Designing a minibinder for a putative pre-16S rRNA nuclease

The target is a putative pre-16S rRNA nuclease from Candidatus Bipolaricaulota.

Target sequence: MRVMGLDVGEKRIGIALSDETGTIAQGKGIYRRRTLEEDTKHLAEKVQEWGVVRIVVGLPLNMDGTEGKQARTVREFARALGEAAGIPVELWDERLTSAEAERVLLEADLSRRKRRRMRDELAAVLILQSWLDAHRGSARVESQARRP

Starting binder: SAAEEYALMMLVIYLVTQIGTAFRGLRAAEEEVRRTGSRRAARLVRIYKREIRRLKRQLKRAAKALNAQ

Computed backbone of the complex, before any changes:
Amino acid sequence: MRVMGLDVGEKRIGIALSDETGTIAQGKGIYRRRTLEEDTKHLAEKVQEWGVVRIVVGLPLNMDGTEGKQARTVREFARALGEAAGIPVELWDERLTSAEAERVLLEADLSRRKRRRMRDELAAVLILQSWLDAHRGSARVESQARRP
Amino acid sequence: SAAEEYALMMLVIYLVTQIGTAFRGLRAAEEEVRRTGSRRAARLVRIYKREIRRLKRQLKRAAKALNAQ
Repeated sequence: MRVMGLDVGEKRIGIALSDETGTIAQGKGIYRRRTLEEDTKHLAEKVQEWGVVRIVVGLPLNMDGTEGKQARTVREFARALGEAAGIPVELWDERLTSAEAERVLLEADLSRRKRRRMRDELAAVLILQSWLDAHRGSARVESQARRP
Repeated sequence: SAAEEYALMMLVIYLVTQIGTAFRGLRAAEEEVRRTGSRRAARLVRIYKREIRRLKRQLKRAAKALNAQ
């Protein structure tokens, strides 16, 4: 079973896909937006092609937790996508993505050009990975701690 | 080459996401230590700190290699 993660922007959608065990998020590219109907049709085709059972869409809340125009637009997109794809679509608070991961990338001493090339795809990966972590826990490392 | 650069970019993204996951685990373990004093949680704190250091070393190497492209 695979989970798809989306970072829905005005012009581009970043796409991430989980492995079959739902443990690790990987980037699957950037889709350049067209109309809402074309966008949701394209993603519904990927859902079928990749065997996706759930979609996680980042919800860009204001810092105080309220919804602005961008969050409302993303909600509309998520609703339309759920209708087109016929599978659950879940909105996921983007504030739950790791601020530490973003800081670590900035501190990695990469050129501005290289950081920009990664940013859109990374955003989708971080959205999906934070959802996966919250729904599977940290079992990989916790087994190490059970040893005497 | 363009293929090598892309592979390094994917590696950087992977390492950054794994560091983020490790930080989430660290924060949860630290909270549990504060709440309960759990010895298991205290071991998790040490393990996560070590893992984060290891991942950051790998990231530094990958970033250096990517910058050389």

All structures and binding changes described here are computed predictions, not laboratory observations.

What's the verdict on Q69V, at the binder's tail? Prediction: neutral, with binding unchanged. Glutamine and valine both just graze the target's Lys114, so this side chain seems to matter little. The starting binder remains the parent sequence, the best design so far and the basis for each trial.

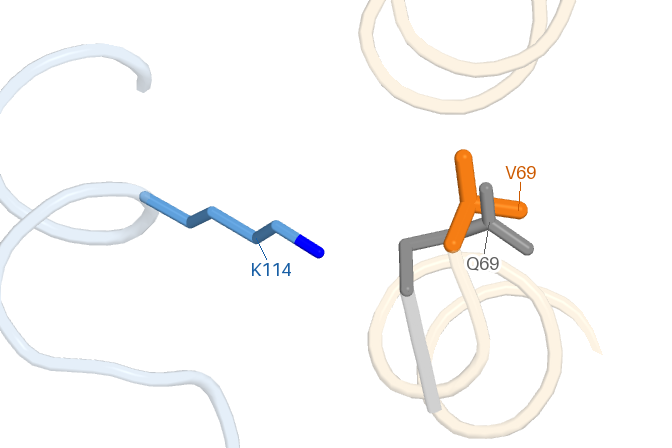
Q69V near target Lys114, with the old side chain in gray, the new one in orange and target residues in blue. Here and below, any dashes link polar atoms that lie close in one sampled model; the description keeps to bonds found in a majority of the models.

Do I13Y and I19V together increase binding, decrease it or leave it unchanged? Prediction: greatly decreased. In the parent's first helix, Ile13 rests against target Met118, Leu122 and Val125, and Ile19 against target Val104. The variant has no reliable placement. Tyrosine may crowd the first patch or valine underfill the second, but this trial cannot separate them.

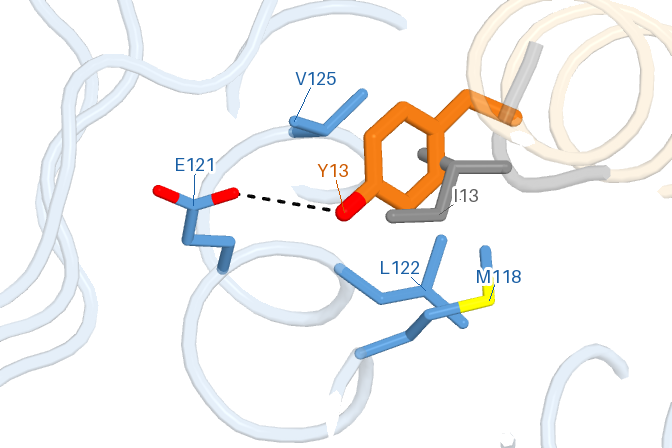
I13Y with target Met118, Glu121, Leu122 and Val125.

Would the T17A variant bind better or worse than the parent sequence? Prediction: neither, about the same. This first-helix position trades target Val125 for Leu126. Binder Val16 and Thr21 find new contacts, while binder Arg24 loses its salt bridge to target Asp133. Gains and losses may cancel, and the parent stays.

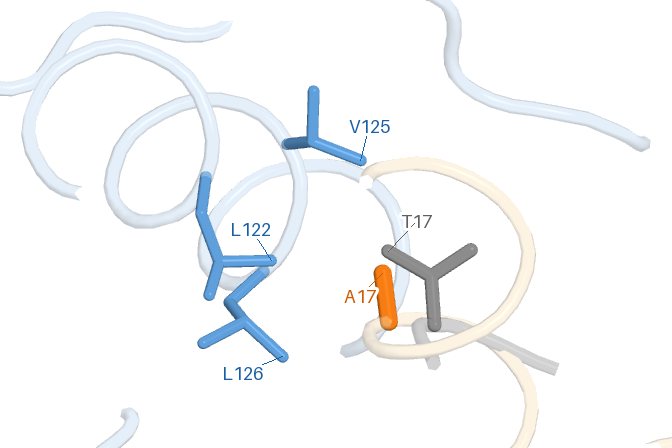
T17A with target Leu122, Val125 and Leu126.

What's the verdict on V16F? Prediction: very unfavourable, with much weaker binding. Binder Val16 nestles among target Ala101, Leu105 and Leu122. With phenylalanine, no convincing complex emerges, probably because this hydrophobic pocket has no room for a ring.

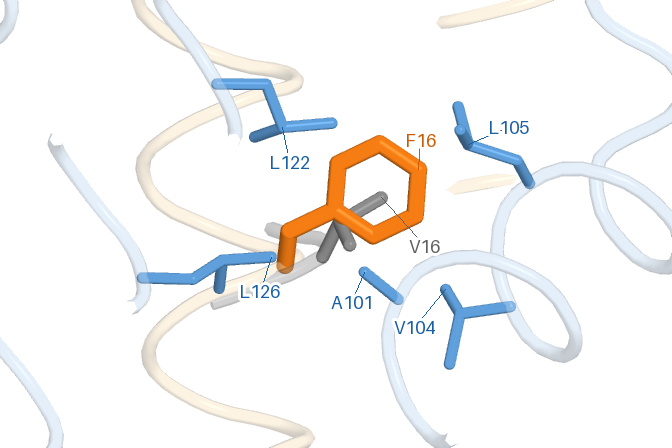
V16F with target Ala101, Val104, Leu105, Leu122 and Leu126.

Is binding increased, decreased or unchanged by R27W? Prediction: unchanged. Binder Arg27, in the first helix, forms a salt bridge with target Glu100, which tryptophan only brushes. Some packing is lost too, but binder Lys56 and Lys60 now pair with target Glu107 and Asp109, perhaps compensating. The parent keeps its arginine.

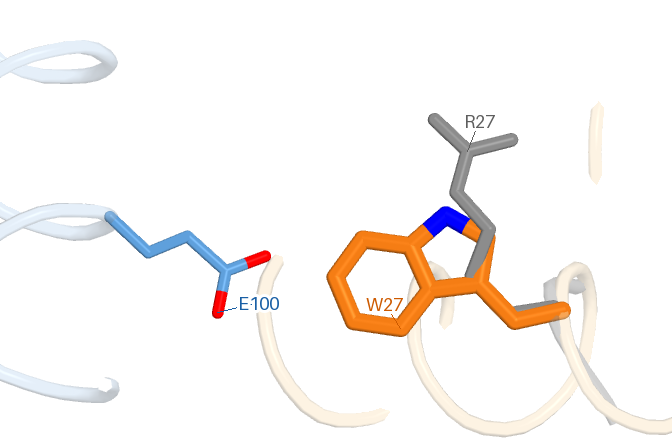
R27W beside target Glu100.

Would N67W bind better or worse than the parent sequence? Prediction: far worse. Near the end of the binder's second helix, Asn67 hydrogen-bonds to the backbone of target Asp109 and Ser111 and touches Leu110. The variant's position on the target is uncertain. Tryptophan likely cannot reproduce the small amide's fit against this loop.

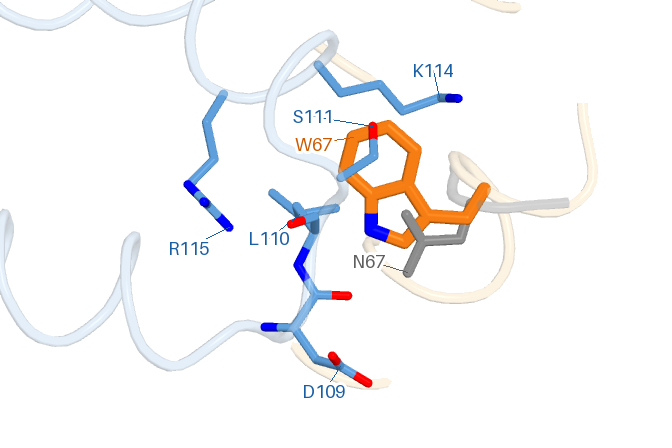
N67W, overlaid on the parent's pose, with target Asp109, Leu110 and Ser111.

What's the verdict on R24Y? Prediction: unfavourable, with weaker binding. Binder Arg24, in the first helix, lies against target Ser130 and forms a salt bridge with Asp133. Tyrosine contacts target Leu96 instead, which apparently does not make up for leaving that polar site.

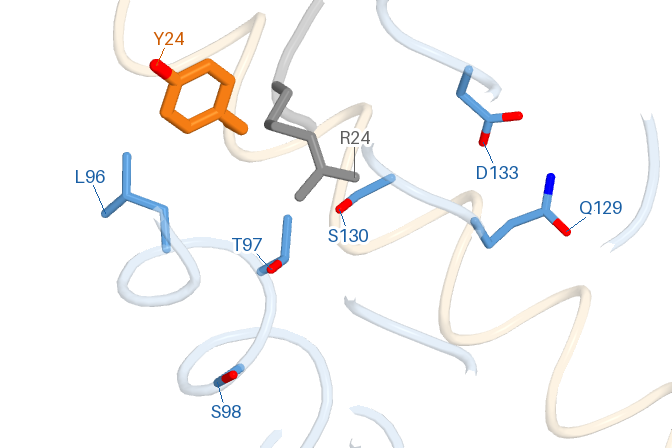
R24Y with target Leu96, Ser130 and Asp133.

How does binding respond to M10Q and I13M together? Prediction: it increases. Binder Met10 only skims target Glu121, and glutamine lightly touches both Glu121 and Gly27. Position 13 moves from target Met118, Leu122 and Val125 to Glu121 and Leu122, while binder Asn67 engages target Ser111 more closely. Flexible methionine may fit better, or glutamine may suit the polar surroundings, but neither can be credited alone. This variant becomes the parent sequence.

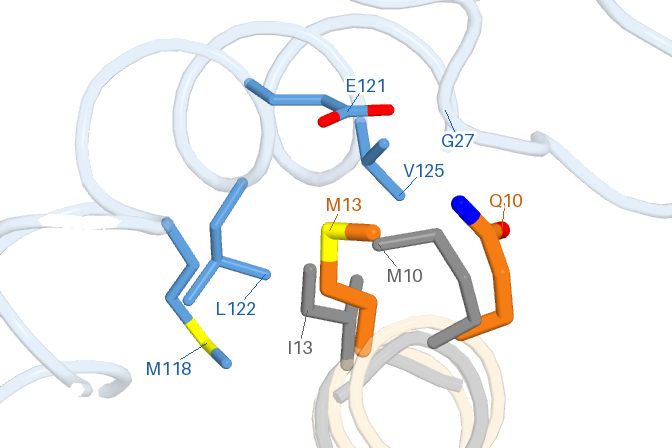
M10Q and I13M with target Gly27, Met118, Glu121, Leu122 and Val125.

Would T17A, made in this new parent sequence, bind better or worse? Prediction: better. Threonine and alanine both meet target Gln129 here, and binder Met13 gains contact with target Met118. The smaller residue may let the helix settle, though the contacts explain little. The same change was neutral earlier, so its value seems to depend on its neighbours. Ala17 is carried forward.

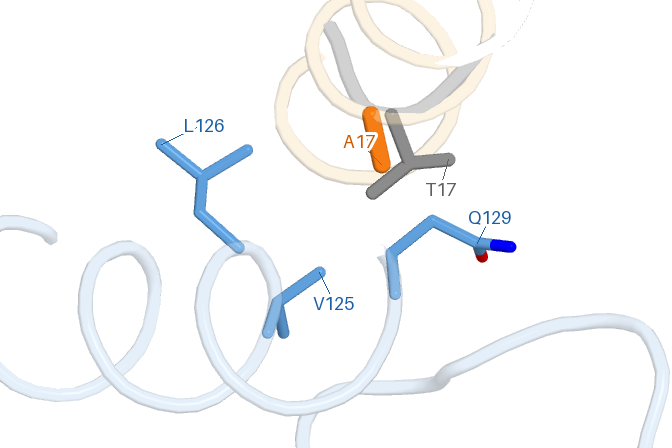
T17A with target Val125, Leu126 and Gln129.

What's the verdict on Q10E? Prediction: strongly unfavourable, with much weaker binding. In the current parent, Gln10 hydrogen-bonds to target Glu121, whereas glutamate makes no lasting contact. The likely cause is that a hydrogen-bond donor becomes a negative charge facing another. Binder Lys56 and Leu59 also leave target Val104.

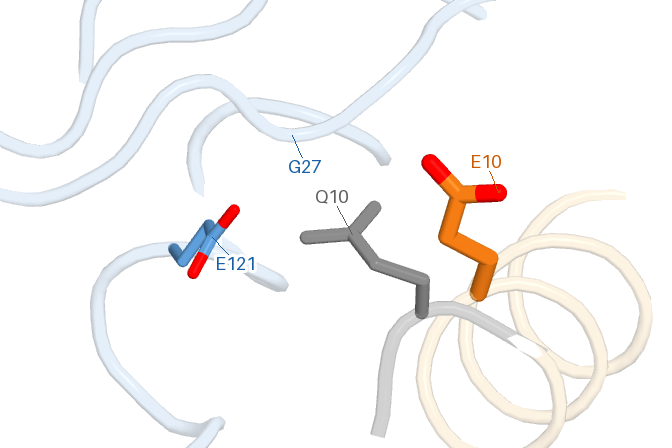
Q10E with target Gly27 and Glu121.

Does R24E raise binding, lower it or leave it alone? Prediction: it lowers it. Glutamate gives up the salt bridge to target Asp133 and only grazes Ser98 and Ala99. Binder Thr21 also loses its hydrogen bond to Asp133. That acidic residue plausibly favours a positive partner.

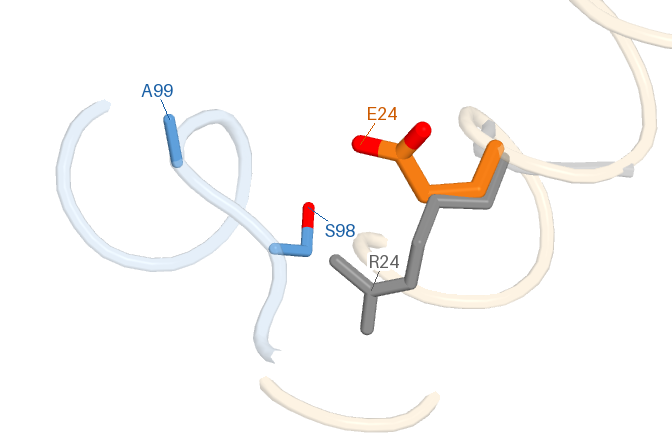
R24E near target Ser98 and Ala99, with the parent overlaid on the variant's pose.

Would N67I bind better or worse than the parent sequence? Prediction: far worse. Isoleucine still touches target Leu110, but its hydrocarbon side chain cannot hydrogen-bond to the backbone of Asp109 and Ser111. Together with N67W, this suggests that the loop needs a precisely fitting polar partner.

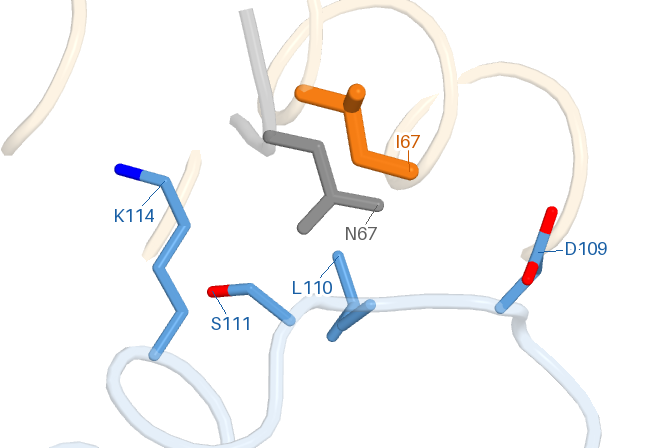
N67I with target Asp109, Leu110, Ser111 and Lys114.

What's the verdict on Q18R? Prediction: unfavourable, as binding weakens. Binder Gln18, in the first helix, hardly reaches target Ile24 and Gln129. Arginine lies against Gln129 and forms a salt bridge with Asp133, but sits near the target's positive Arg136, and binder Arg24 loses its own bridge to Asp133. The new charge seems to compete with the existing one while adding repulsion.

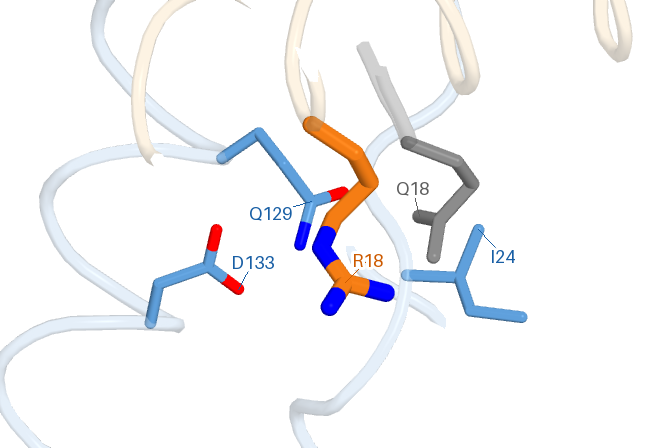
Q18R with target Ile24, Gln129 and Asp133.

Is binding increased, decreased or unchanged by V12A? Prediction: decreased. Binder Val12 presses against target Met118, which alanine scarcely reaches. The binder shifts, and its Val16 loses target Leu122. Valine's extra bulk probably helps seat the first helix.

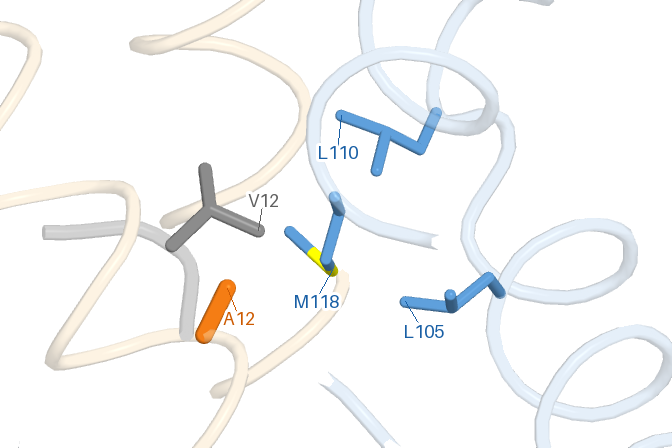
V12A with target Leu105, Leu110 and Met118.

Would L66D bind better or worse than the parent sequence? Prediction: far worse. Binder Leu66, in the second helix, rests on target Leu110 and Lys114. Aspartate keeps both contacts and adds a salt bridge and a backbone hydrogen bond to Lys114, while binder Glu5 loses its bridge to target Arg117. Stripping water from a charge beside Leu110 may cost more than the new bonds return.

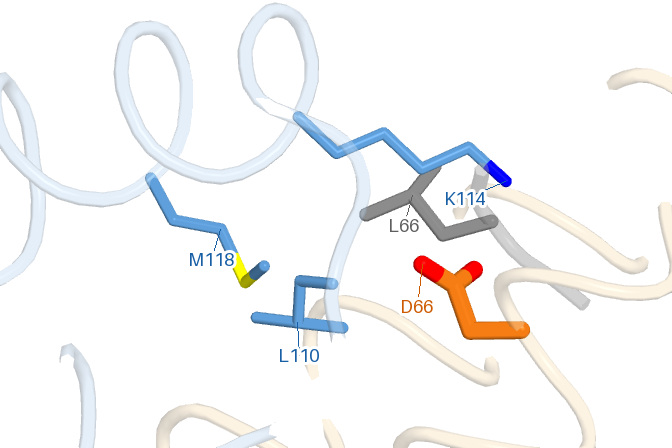
L66D with target Leu110, Lys114 and Met118.

What's the verdict on R24Y in the current parent sequence? Prediction: very unfavourable, with much weaker binding. Tyrosine again swaps target Ser130 and Asp133 for Leu96. This time binder Gln10 also loses its bond to target Glu121, and binder Lys56 and Leu59 leave target Val104, which may explain the larger drop.

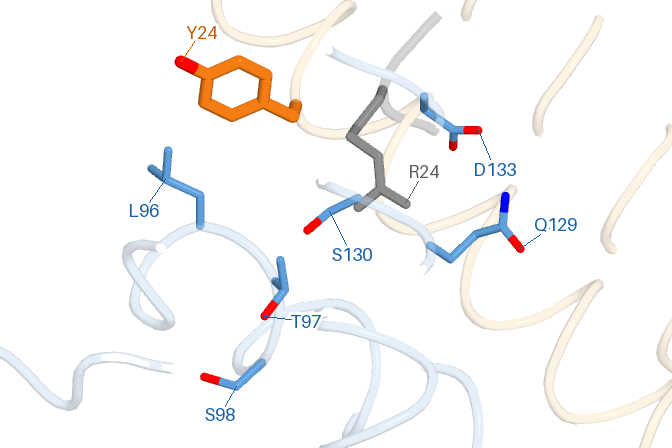
R24Y in the current parent, with target Leu96, Ser130 and Asp133.

Does L66F increase binding, decrease it or leave it unchanged? Prediction: increased. Phenylalanine keeps leucine's contacts with target Leu110 and Lys114 and adds a backbone hydrogen bond to Lys114. L66D made that bond too, so the likelier benefit is a broad nonpolar ring covering the leucine and the lysine's hydrocarbon stem. Binder Ile19 also gains target Ala101. Phe66 joins the parent sequence.

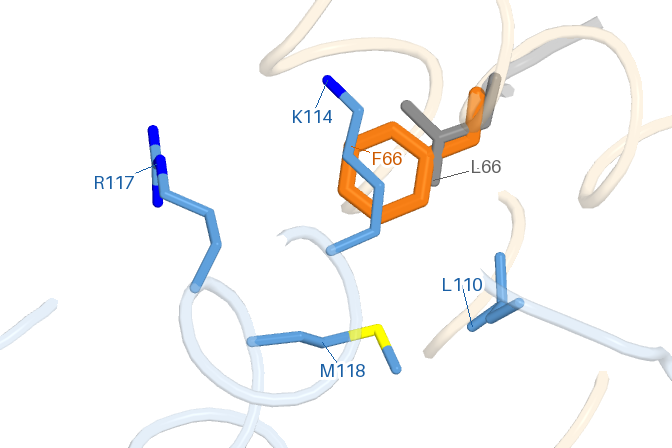
L66F with target Leu110, Lys114, Arg117 and Met118.

Would Y6A bind better or worse than the parent sequence? Prediction: worse. Binder Tyr6, early in the first helix, hydrogen-bonds to target Glu121, while alanine holds no stable contact. Binder Glu5 regains its salt bridge to target Arg117, apparently too little to compensate, so Tyr6 stays.

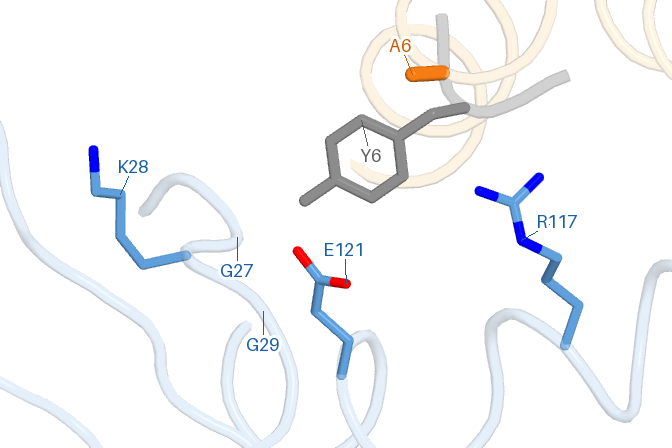
Y6A with target Gly27, Arg117 and Glu121.

The best design overall carries M10Q, I13M, T17A and L66F. It is predicted to bind far better than the starting binder, with a confidently modelled interface.

Final binder: SAAEEYALMQLVMYLVAQIGTAFRGLRAAEEEVRRTGSRRAARLVRIYKREIRRLKRQLKRAAKAFNAQ

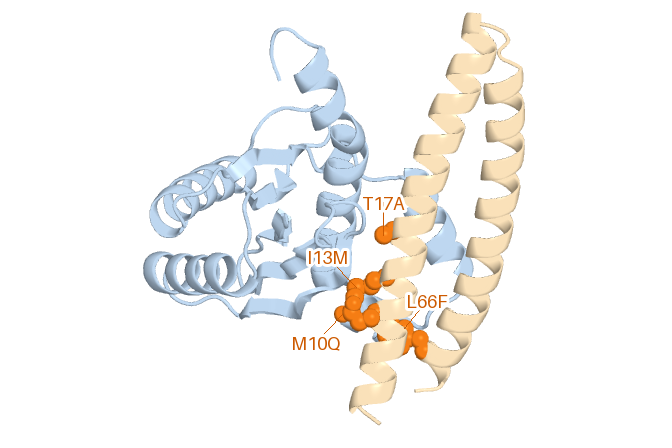
The final complex, with the target in pale blue, the binder in pale orange and the changed side chains as orange spheres.

For this target, the predictions favour a closely fitted hydrophobic core. Binder Val12, Met13, Val16 and Ile19 cover target Ala101, Val104, Leu105, Met118 and Leu122. Position 12 needs more bulk than alanine, position 16 prefers valine to an aromatic ring, and small alanine suits position 17 alongside Gln10 and Met13. Binder position 66 favours a large nonpolar side chain against target Leu110 and Lys114.

Around that core, the predictions favour specific polar partners: binder Tyr6 and Gln10 donating hydrogen bonds to target Glu121, binder Arg24 pairing with target Asp133, and binder Asn67 holding the backbone of target Asp109 and Ser111. Binder positions 27 and 69 appear more tolerant. The changes to avoid in the binder are acidic residues at 10, 24 or 66, tyrosine at 24, hydrophobic replacements at 67, the I13Y and I19V pair, and a competing arginine at 18.